Designing a minibinder against a Flavobacteriales haem-binding domain-containing protein

The target is a haem-binding domain-containing protein from Flavobacteriales, or possibly one domain of it.

Target sequence: MKTAKKIVFWTLVTFAIIQFIPIDRVNKPVDHAVNFVEAKNTPEKIRELIKGACYDCHSNETVYPKYAFIAPVSWSVKSHVNDGRERLNFSIWGTYNKELKESMLTRAAETVQNKLMPLPGYIVYHKEANLTEAQRKLLSNYFEEMLKNKSY

Starting minibinder: KLLIKLLEKALEAFIQMLEVAGKAKERLDKLDEDGDFEEDNKLVMEAAQKVVKIAKDYGDPFSVVFAMMVVEILDNLLWRRQYRRLLRRAKK

Computed backbone of the complex, before any changes:
């Protein structure tokens, strides 16, 4: 009993202390001329899927949920946002060169179709990201058609 | 004092969540790393759903935070496997 109360006490103290580690959650401004869904005039159905499933980690329009403000979860969320933007940032799509756009579209189609993205942890807290098989095919076909037609 | 008792109960939930994650890791380690992405994803999705359900059954705020932590652990396990696969495909 005394040992368990000590563990609980120090868990609470540690939890409180780590909340003071700062995290930058400021989104950079979005230029609509280079933002993927606007620059490519993405059809509304596909635009909703991309924004619902991808934009939190793959854009400068991230909506940070309440759990993204509580350490240590906040550290993991920020890491996912940073990593996702590095791999593909939809908000700056128009600034990418041709080779990079081709690689990003290839990976996007592949990861959506193979159910690698969105990640299960994101889906359990974001039901709009739980894409059906038909929705995944719609997204992957959209990306693949852009590659085929060179409309990126 | 009441918060301390709530946290003690939430730690019981946390232990159950870690057991779910540990079993998921064991099952994931048995699967072929070059195998089906979908099977890996399904295994981790099922574990994440169980973890969230445990937090829901306990109902306290500490259990909710613990579930989010364990779900992030599960995602990192899946992502590390899938990232290695993507790297191997990028090398020629």
């Amino acid at each position: 009993m005394k040992t368990a109360k000590k563990i609980v006490f120090w868990t609470l103290v540690t939890f409180a202390i780590i909340q003071f580690i700062p995290i930058d959650r400021v989104n950079k401004p979005v230029d609509h001329a280079v933002n993927f869904v606007e620059a490519k005039n993405t059809p509304e159905k596909i635009r909703e899927l991309i924004k619902g499933a991808c934009y939190d980690c793959h854009s400068n329009e991230t909506v940070y949920p309440k759990y993204a403000f509580i350490a240590p979860v906040s550290w993991s969320v920020k890491s996912h946002v940073n990593d996702g933007r590095e791999r593909l940032n939809f908000s700056i799509w128009g600034t990418y060169n041709k080779e990079l756009k081709e690689s990003m579209l290839t990976r996007a189609a592949e990861t959506v179709q193979n159910k690698l993205m969105p990640l299960p942890g994101y889906i359990v807290y974001h039901k709009e990201a739980n894409l059906t098989e038909a929705q995944r095919k719609l997204l992957s076909n959209y990306f693949e058609e852009m590659l085929k037609n060179k409309s990126y | 004092k009441l918060l301390i008792k709530l946290l003690e109960k939430a730690l019981e939930a946390f232990i159950q969540m870690l057991e779910v994650a540990g079993k998921a890791k064991e099952r994931l380690d048995k699967l072929d790393e070059d195998g089906d992405f979908e099977e890996d994803n399904k295994l981790v999705m099922e574990a994440a759903q169980k973890v969230v359900k445990i937090a829901k059954d306990y109902g306290d705020p500490f259990s909710v935070v613990f579930a989010m932590m364990v779900v992030e652990i599960l995602d990192n396990l899946l992502w590390r496997r899938q990232y290695r696969r993507l790297l191997r495909r990028a090398k020629k």

Every structure and binding outcome here comes from computer prediction, and none has been measured in the laboratory.

1. Q: What does Q49L, in the binder's second helix, do to the starting design? A: It is predicted to leave binding about the same. Q49 only grazes target V124, whereas leucine rests against it. The two hydrophobic side chains suit each other, but the added contact brings no clear gain. The starting design remains the baseline.

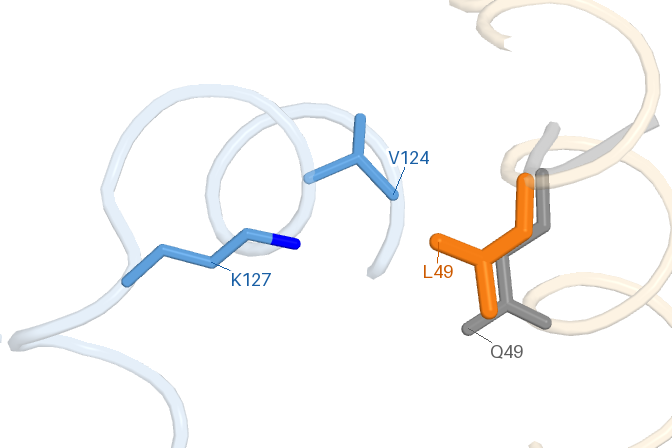
Q49L near target V124 and K127, with the old side chain in gray, the new one in orange and target residues in blue. Only one of the repeated predictions is pictured each time, with dashes for its possible hydrogen bonds; the text follows the consensus of the predictions, so the two can differ.

2. Q: How do A67F, V71M and Y83S, all in the third helix, fare together? A: They are predicted to impair binding. In the baseline, V71 lies against target G121 and Y125, while A67 brushes target Y125 and Y83 brushes target R107's more distant helical neighbour in the sequence, R87. The mutant cannot be placed reliably on the target, so its contacts are unknown. Two larger side chains near Y125 may crowd the site, but that is conjecture. The mutations are dropped.

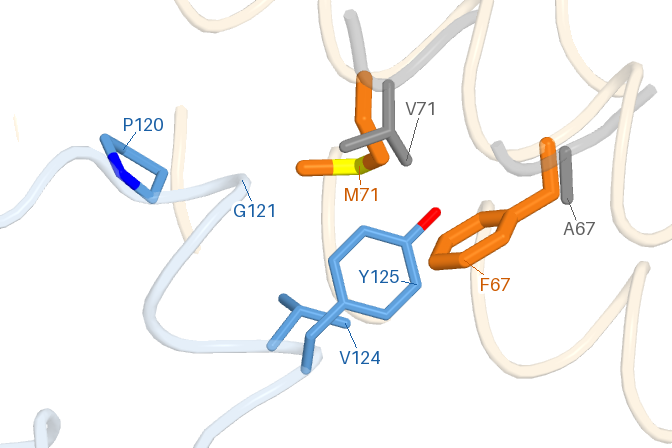
V71M and A67F beside target P120, G121, V124 and Y125.

3. Q: What happens with E8M in the first helix and F62L and A90S in the third? A: The set is predicted to be harmless, though no better than the baseline. Leucine loses the hydrophobic contact F62 makes with target L12, and methionine loses E8's faint touch on target K5 and V8. Position 90 has no lasting contact either way. These interactions appear dispensable, and the baseline stands.

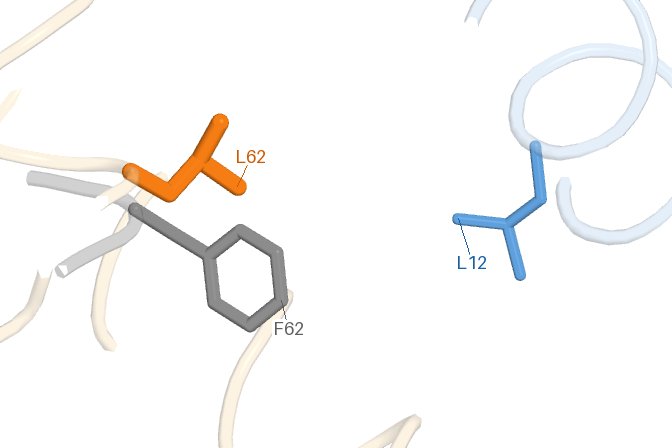
F62L near target L12.

4. Q: What about F62I and V71T in the third helix? A: Predicted binding hardly moves. Isoleucine also loses target L12, and binder L7 leaves target V8 and L12. Threonine, similar in size to valine, gives up target G121 but stays against target Y125 and hydrogen-bonds to it. A small polar side chain seems tolerable here. Neither mutation is kept.

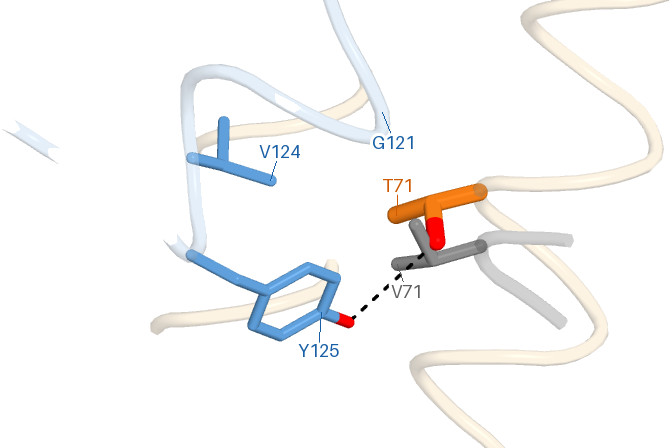
V71T beside target G121, V124 and Y125.

5. Q: What follows from A48Q in the second helix and M69F in the third? A: This design is predicted to bind more tightly. A48 sits against target V124, whereas the longer glutamine lies along target P120 and hydrogen-bonds to the backbone of target G121. F69 has no lasting contact, although M69 touches target P72. Elsewhere, binder F37, W79 and Y83 gain target L116, L119 and R107 respectively, while binder V44 loses P120. The backbone bond is a plausible cause, though neither mutation is tested alone. Both enter the baseline.

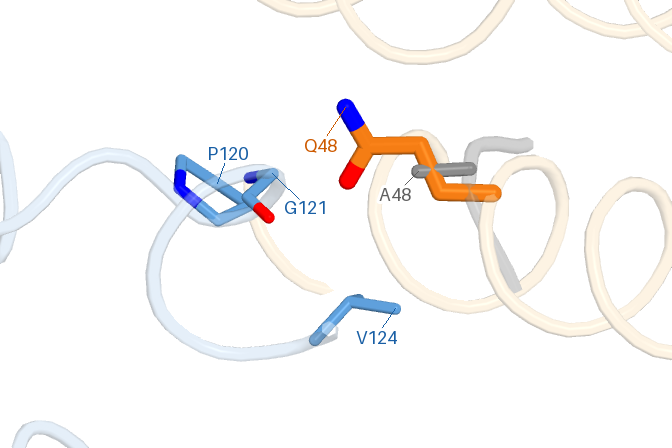
A48Q with target P120, G121 and V124.

6. Q: On this baseline, what do Q49L and the third-helix mutation M68F do? A: They are predicted to boost binding. L49 again settles against target V124. F68 keeps methionine's contacts with target Y67, V73 and Y125, extends to S76 and V77, and hydrogen-bonds to Y125 through its own backbone. Binder F69 now meets target P72, V73 and S76, while binder L7, E72 and D75 lose some packing. Since Q49L made little difference earlier, the likelier contributor is the broad ring of F68 filling an aromatic and hydrophobic patch. Both are carried forward.

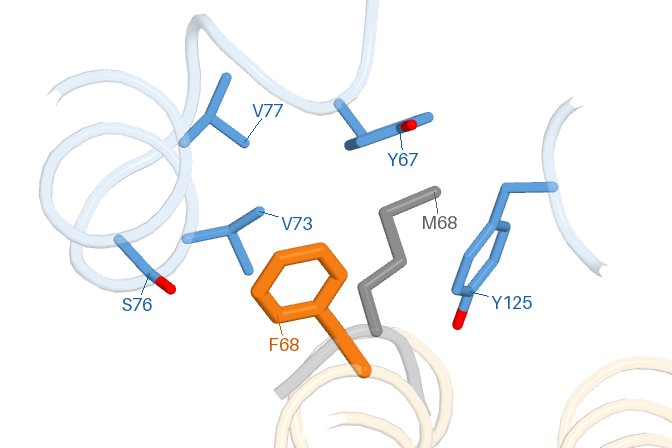
M68F among target Y67, V73, S76, V77 and Y125.

7. Q: What is the effect of F37V and Q48N in the second helix? A: The pair is predicted to bind far more weakly. V37 still reaches target N114 and L116. Asparagine has glutamine's amide on a shorter arm, and it merely skims target P120, G121 and V124, without the backbone bond. Binder V71 also loses target Y125, and binder Y83 loses target R107 and L116. Reach may matter at position 48, but two residues change at once. The baseline is retained.

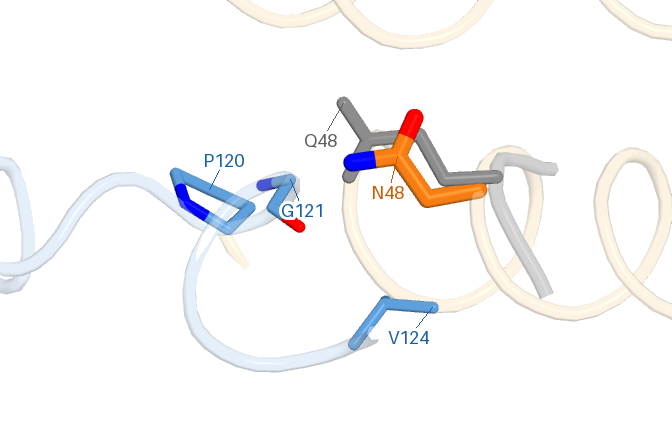
Q48N near target P120, G121 and V124.

8. Q: And F37M with Q48H, at the same positions? A: These are predicted to diminish binding sharply. M37 keeps target N114 but loses L116. H48 lies against target P120 and V124 and preserves the bond to G121, so that bond alone is not enough. Along the same helix, binder N41 loses its bond to the target K115 backbone, L49 loses target V124 and V52 loses target Y125, suggesting a poorer fit for the whole helix. Both mutations are discarded.

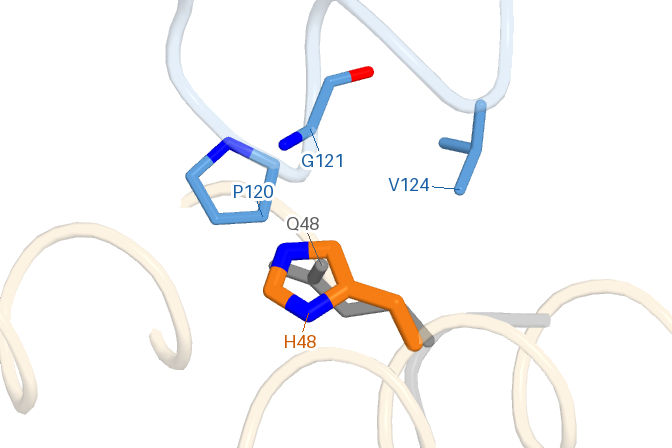
Q48H with target P120, G121 and V124.

9. Q: How does Q48H do alongside F69W and E72K in the third helix? A: The combination is predicted to be harmful. This time H48 touches target P120 and V124 without bonding to G121. The bulkier W69 keeps target P72 and S76 but loses V73. K72 rests against target S76 without the hydrogen bond that glutamate accepts, and binder V71 loses target Y125. Any of these losses could contribute, and the baseline stays.

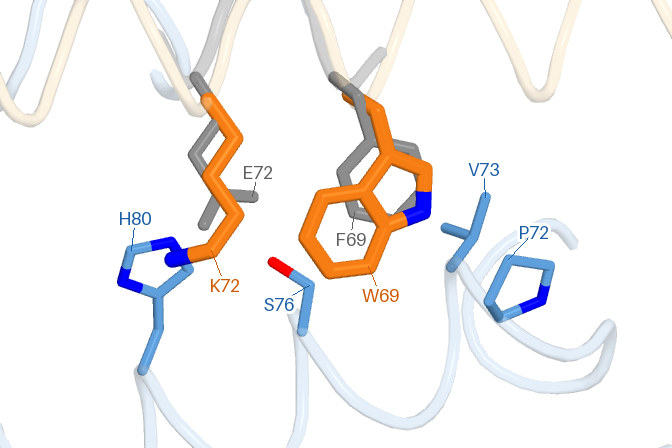
F69W and E72K near target P72, V73, S76 and H80.

10. Q: What comes of L7T in the first helix with F37I in the second? A: Weaker binding is predicted. T7 touches target V8 just as leucine does, while I37 holds target N114 but not L116. In the third helix, binder Y83 loses target R107 and L116, and binder L86 loses target E110. The phenylalanine ring may help seat this end of the binder, although L7T could share the blame. Neither is adopted.

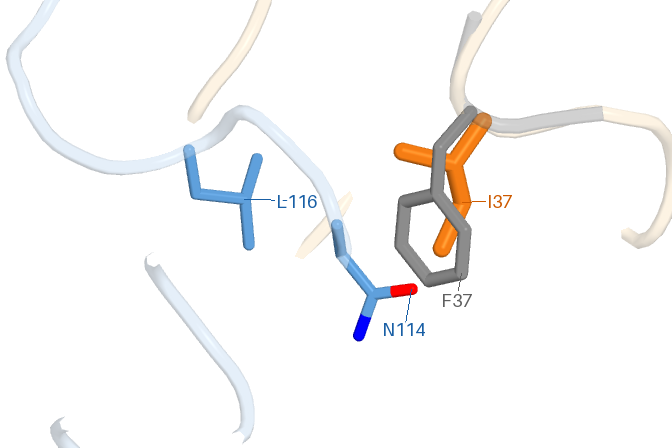
F37I beside target N114 and L116.

11. Q: What does F37V do by itself? A: It is predicted to impair binding. Valine still touches target N114 and L116, yet binder Y83 and L86 lose the same contacts as in round 10. A large ring may support the surrounding interface in a way that aliphatic side chains do not. The decline is smaller than in round 7, which suggests that Q48N adds harm of its own there. F37 stays.

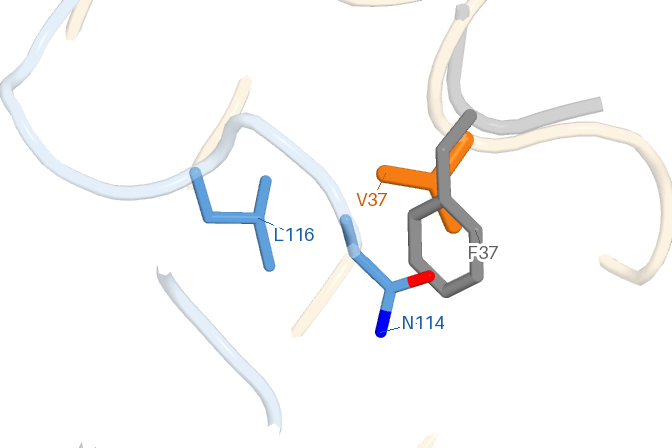
F37V beside target N114 and L116.

12. Q: How does the design respond to L7V and Q48Y? A: It is predicted to bind more weakly. V7 maintains the contact with target V8. Tyrosine covers target P120, G121 and V124 but lacks glutamine's backbone bond. Binder M45 gains V124, while binder L49 and V52 lose it and N41 loses its packing against target K115. The ring may be displacing its neighbours, so more bulk need not mean a better fit. The baseline is unchanged.

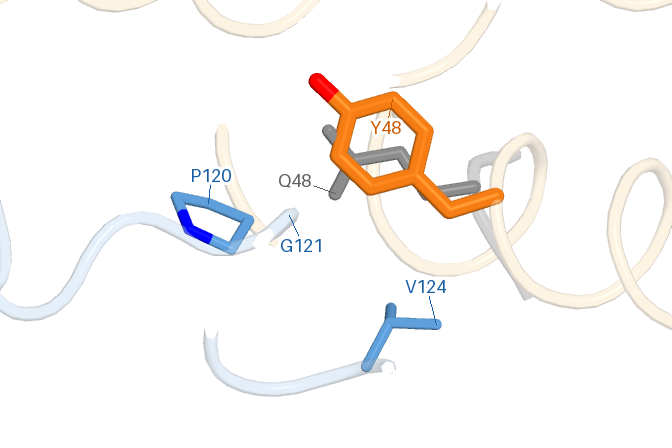
Q48Y against target P120, G121 and V124.

13. Q: What about I4F in the first helix and F62Y in the third? A: They are predicted to be harmless, with no clear benefit. I4 touches target K5, and the larger F4 spreads across target A4, K5 and V8. Y62 makes only glancing contact with target L12, and binder Y83 loses its packing against target R107. Gains and losses may cancel, or this part of the target may simply count for little. Neither mutation is kept.

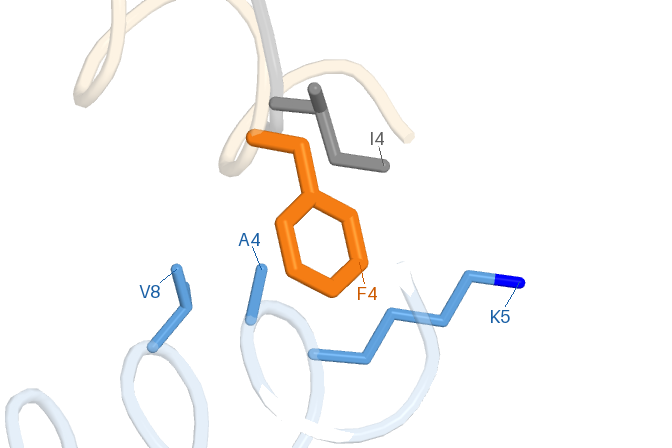
I4F near target A4, K5 and V8.

14. Q: What does K1G, at the binder's N-terminus, do? A: It is predicted to improve binding. K1 has no lasting target contact, and glycine only brushes target K5. Binder F62 loses target L12, and binder Y83 loses its packing against target R107, so the contacts do not explain the gain. Removing a positive charge near a target lysine is one possible reason. K1G joins the baseline.

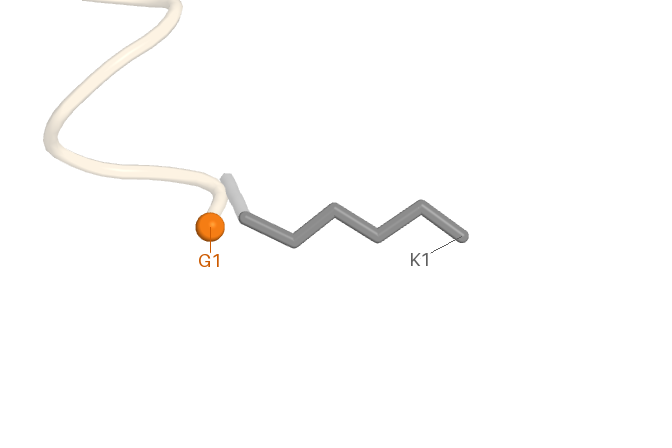
K1G, with no target residue close enough to be drawn.

15. Q: How do E38L in the second helix and A67E in the third fare? A: Together they are predicted to diminish binding. Leucine stays against target K115 and removes a like-charge approach to target E133, but it cannot form E38's salt bridge with K115. E67 turns alanine's light touch on target Y125 into packing and a hydrogen bond. Binder V44 gains target P120, while L49 loses target V124 and L86 loses target E110. The missing salt bridge may be costly, as may a larger, charged residue at 67. Both are dropped.

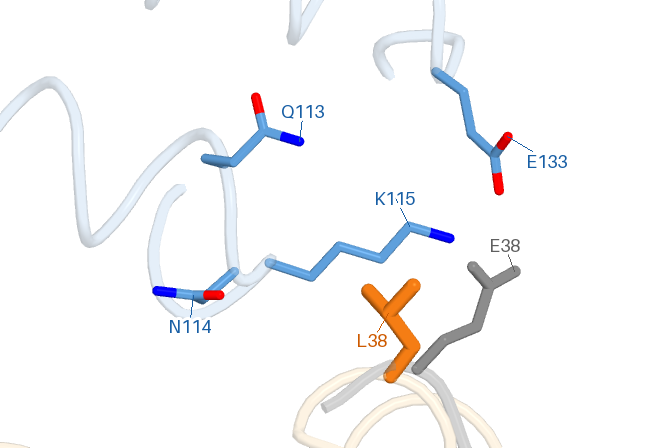
E38L near target Q113, N114, K115 and E133.

16. Q: What happens with N41V alone, in the second helix? A: This mutation is predicted to be harmful. The N41 amide hydrogen-bonds to the backbone of target K115. Valine has no polar side-chain group and only grazes target K115 and P120, and binder L86 also loses target E110. This stretch of target loop probably needs a hydrogen-bonding partner, so N41 remains.

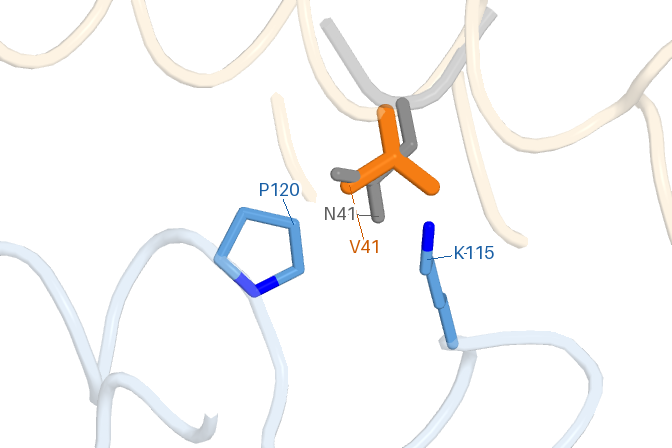
N41V near target K115 and P120.

17. Q: What is the result of L3Y and I4M in the first helix with F69Y in the third? A: The design is predicted to bind more weakly. Y3 touches target L12 as leucine does, and M4 keeps target K5 but loses V8. Y69 retains phenylalanine's contacts and adds hydrogen bonds to target S76 and the P72 backbone, while binder E72 loses its own bond to S76. The new hydroxyl may be competing with E72, though the other mutations could also matter. The baseline holds.

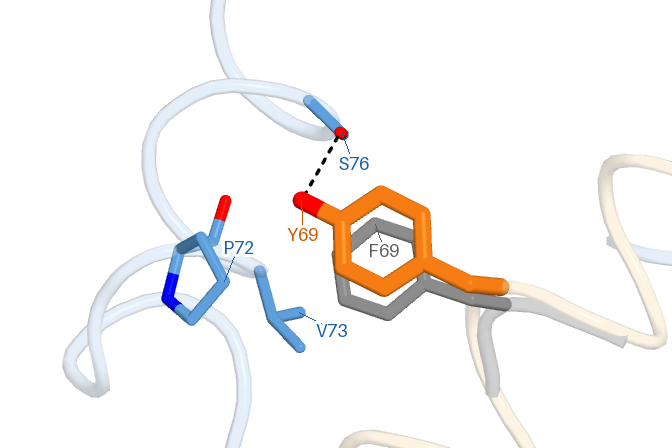
F69Y with target P72, V73 and S76.

18. Q: What do A10V and G22A in the first helix and K92Q at the C-terminus do? A: They are predicted to be helpful. None of these positions has a lasting target contact, before or after. Binder F62 regains target L12, and binder I4 shifts from target K5 to M1, which hardly explains the gain. Alanine favors a helix more than glycine does, so a steadier fold is possible, but no mutation can be singled out. All three are kept.

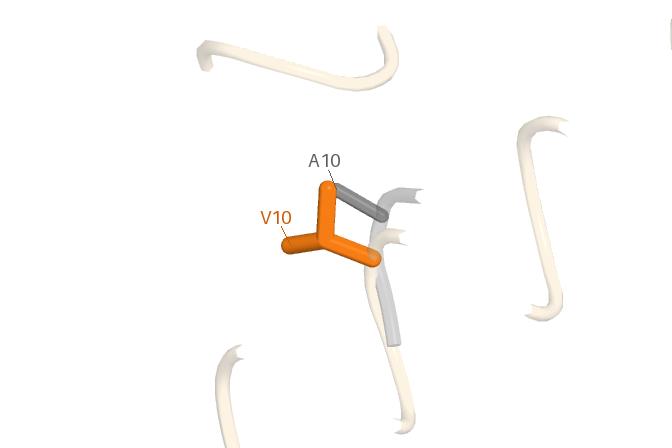
A10V, with no target residue close enough to be drawn.

The design from round 18 is the best overall. It carries K1G, A10V, G22A, A48Q, Q49L, M68F, M69F and K92Q, has a confidently modelled interface, and is predicted to bind far more tightly than the starting design.

Final minibinder: GLLIKLLEKVLEAFIQMLEVAAKAKERLDKLDEDGDFEEDNKLVMEAQLKVVKIAKDYGDPFSVVFAFFVVEILDNLLWRRQYRRLLRRAKQ

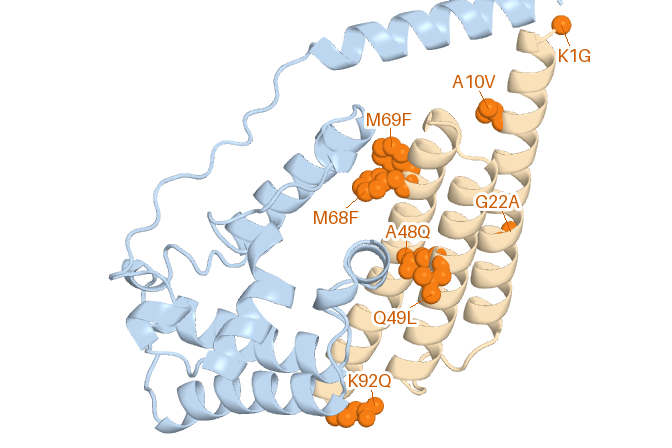
The final complex, with the target in pale blue, the binder in pale orange and side chains that differ from the start as orange spheres.

For this target, the predictions favor an interface carried by the binder's second and third helices. The second follows the target from N114 to Y125, with an aromatic ring at 37, an acid at 38 facing K115, and amides at 41 and 48 that reach the K115 and G121 backbones. Hydrophobic binder residues M45, L49 and V52 cover target P120 and I123 to Y125. Single mutations support F37 and N41, while the other preferences rest on combined mutations or modelled contacts.

On the third helix, the predictions favor phenylalanines at 68 and 69 against the patch around target V73, small side chains at 67 and 71, and glutamate at 72 bonding to target S76 and H80. Binder D75 also bonds to the target G121 backbone, and W79, Q82 and Y83 gather around target L116. Position 62 tolerates several side chains, and glycine is preferred to lysine at position 1.

The predictions argue against aliphatic residues at 37, valine at 41, and shorter or ring-bearing replacements for Q48. Designs with tryptophan or tyrosine at 69 also fare worse, although other mutations accompany both.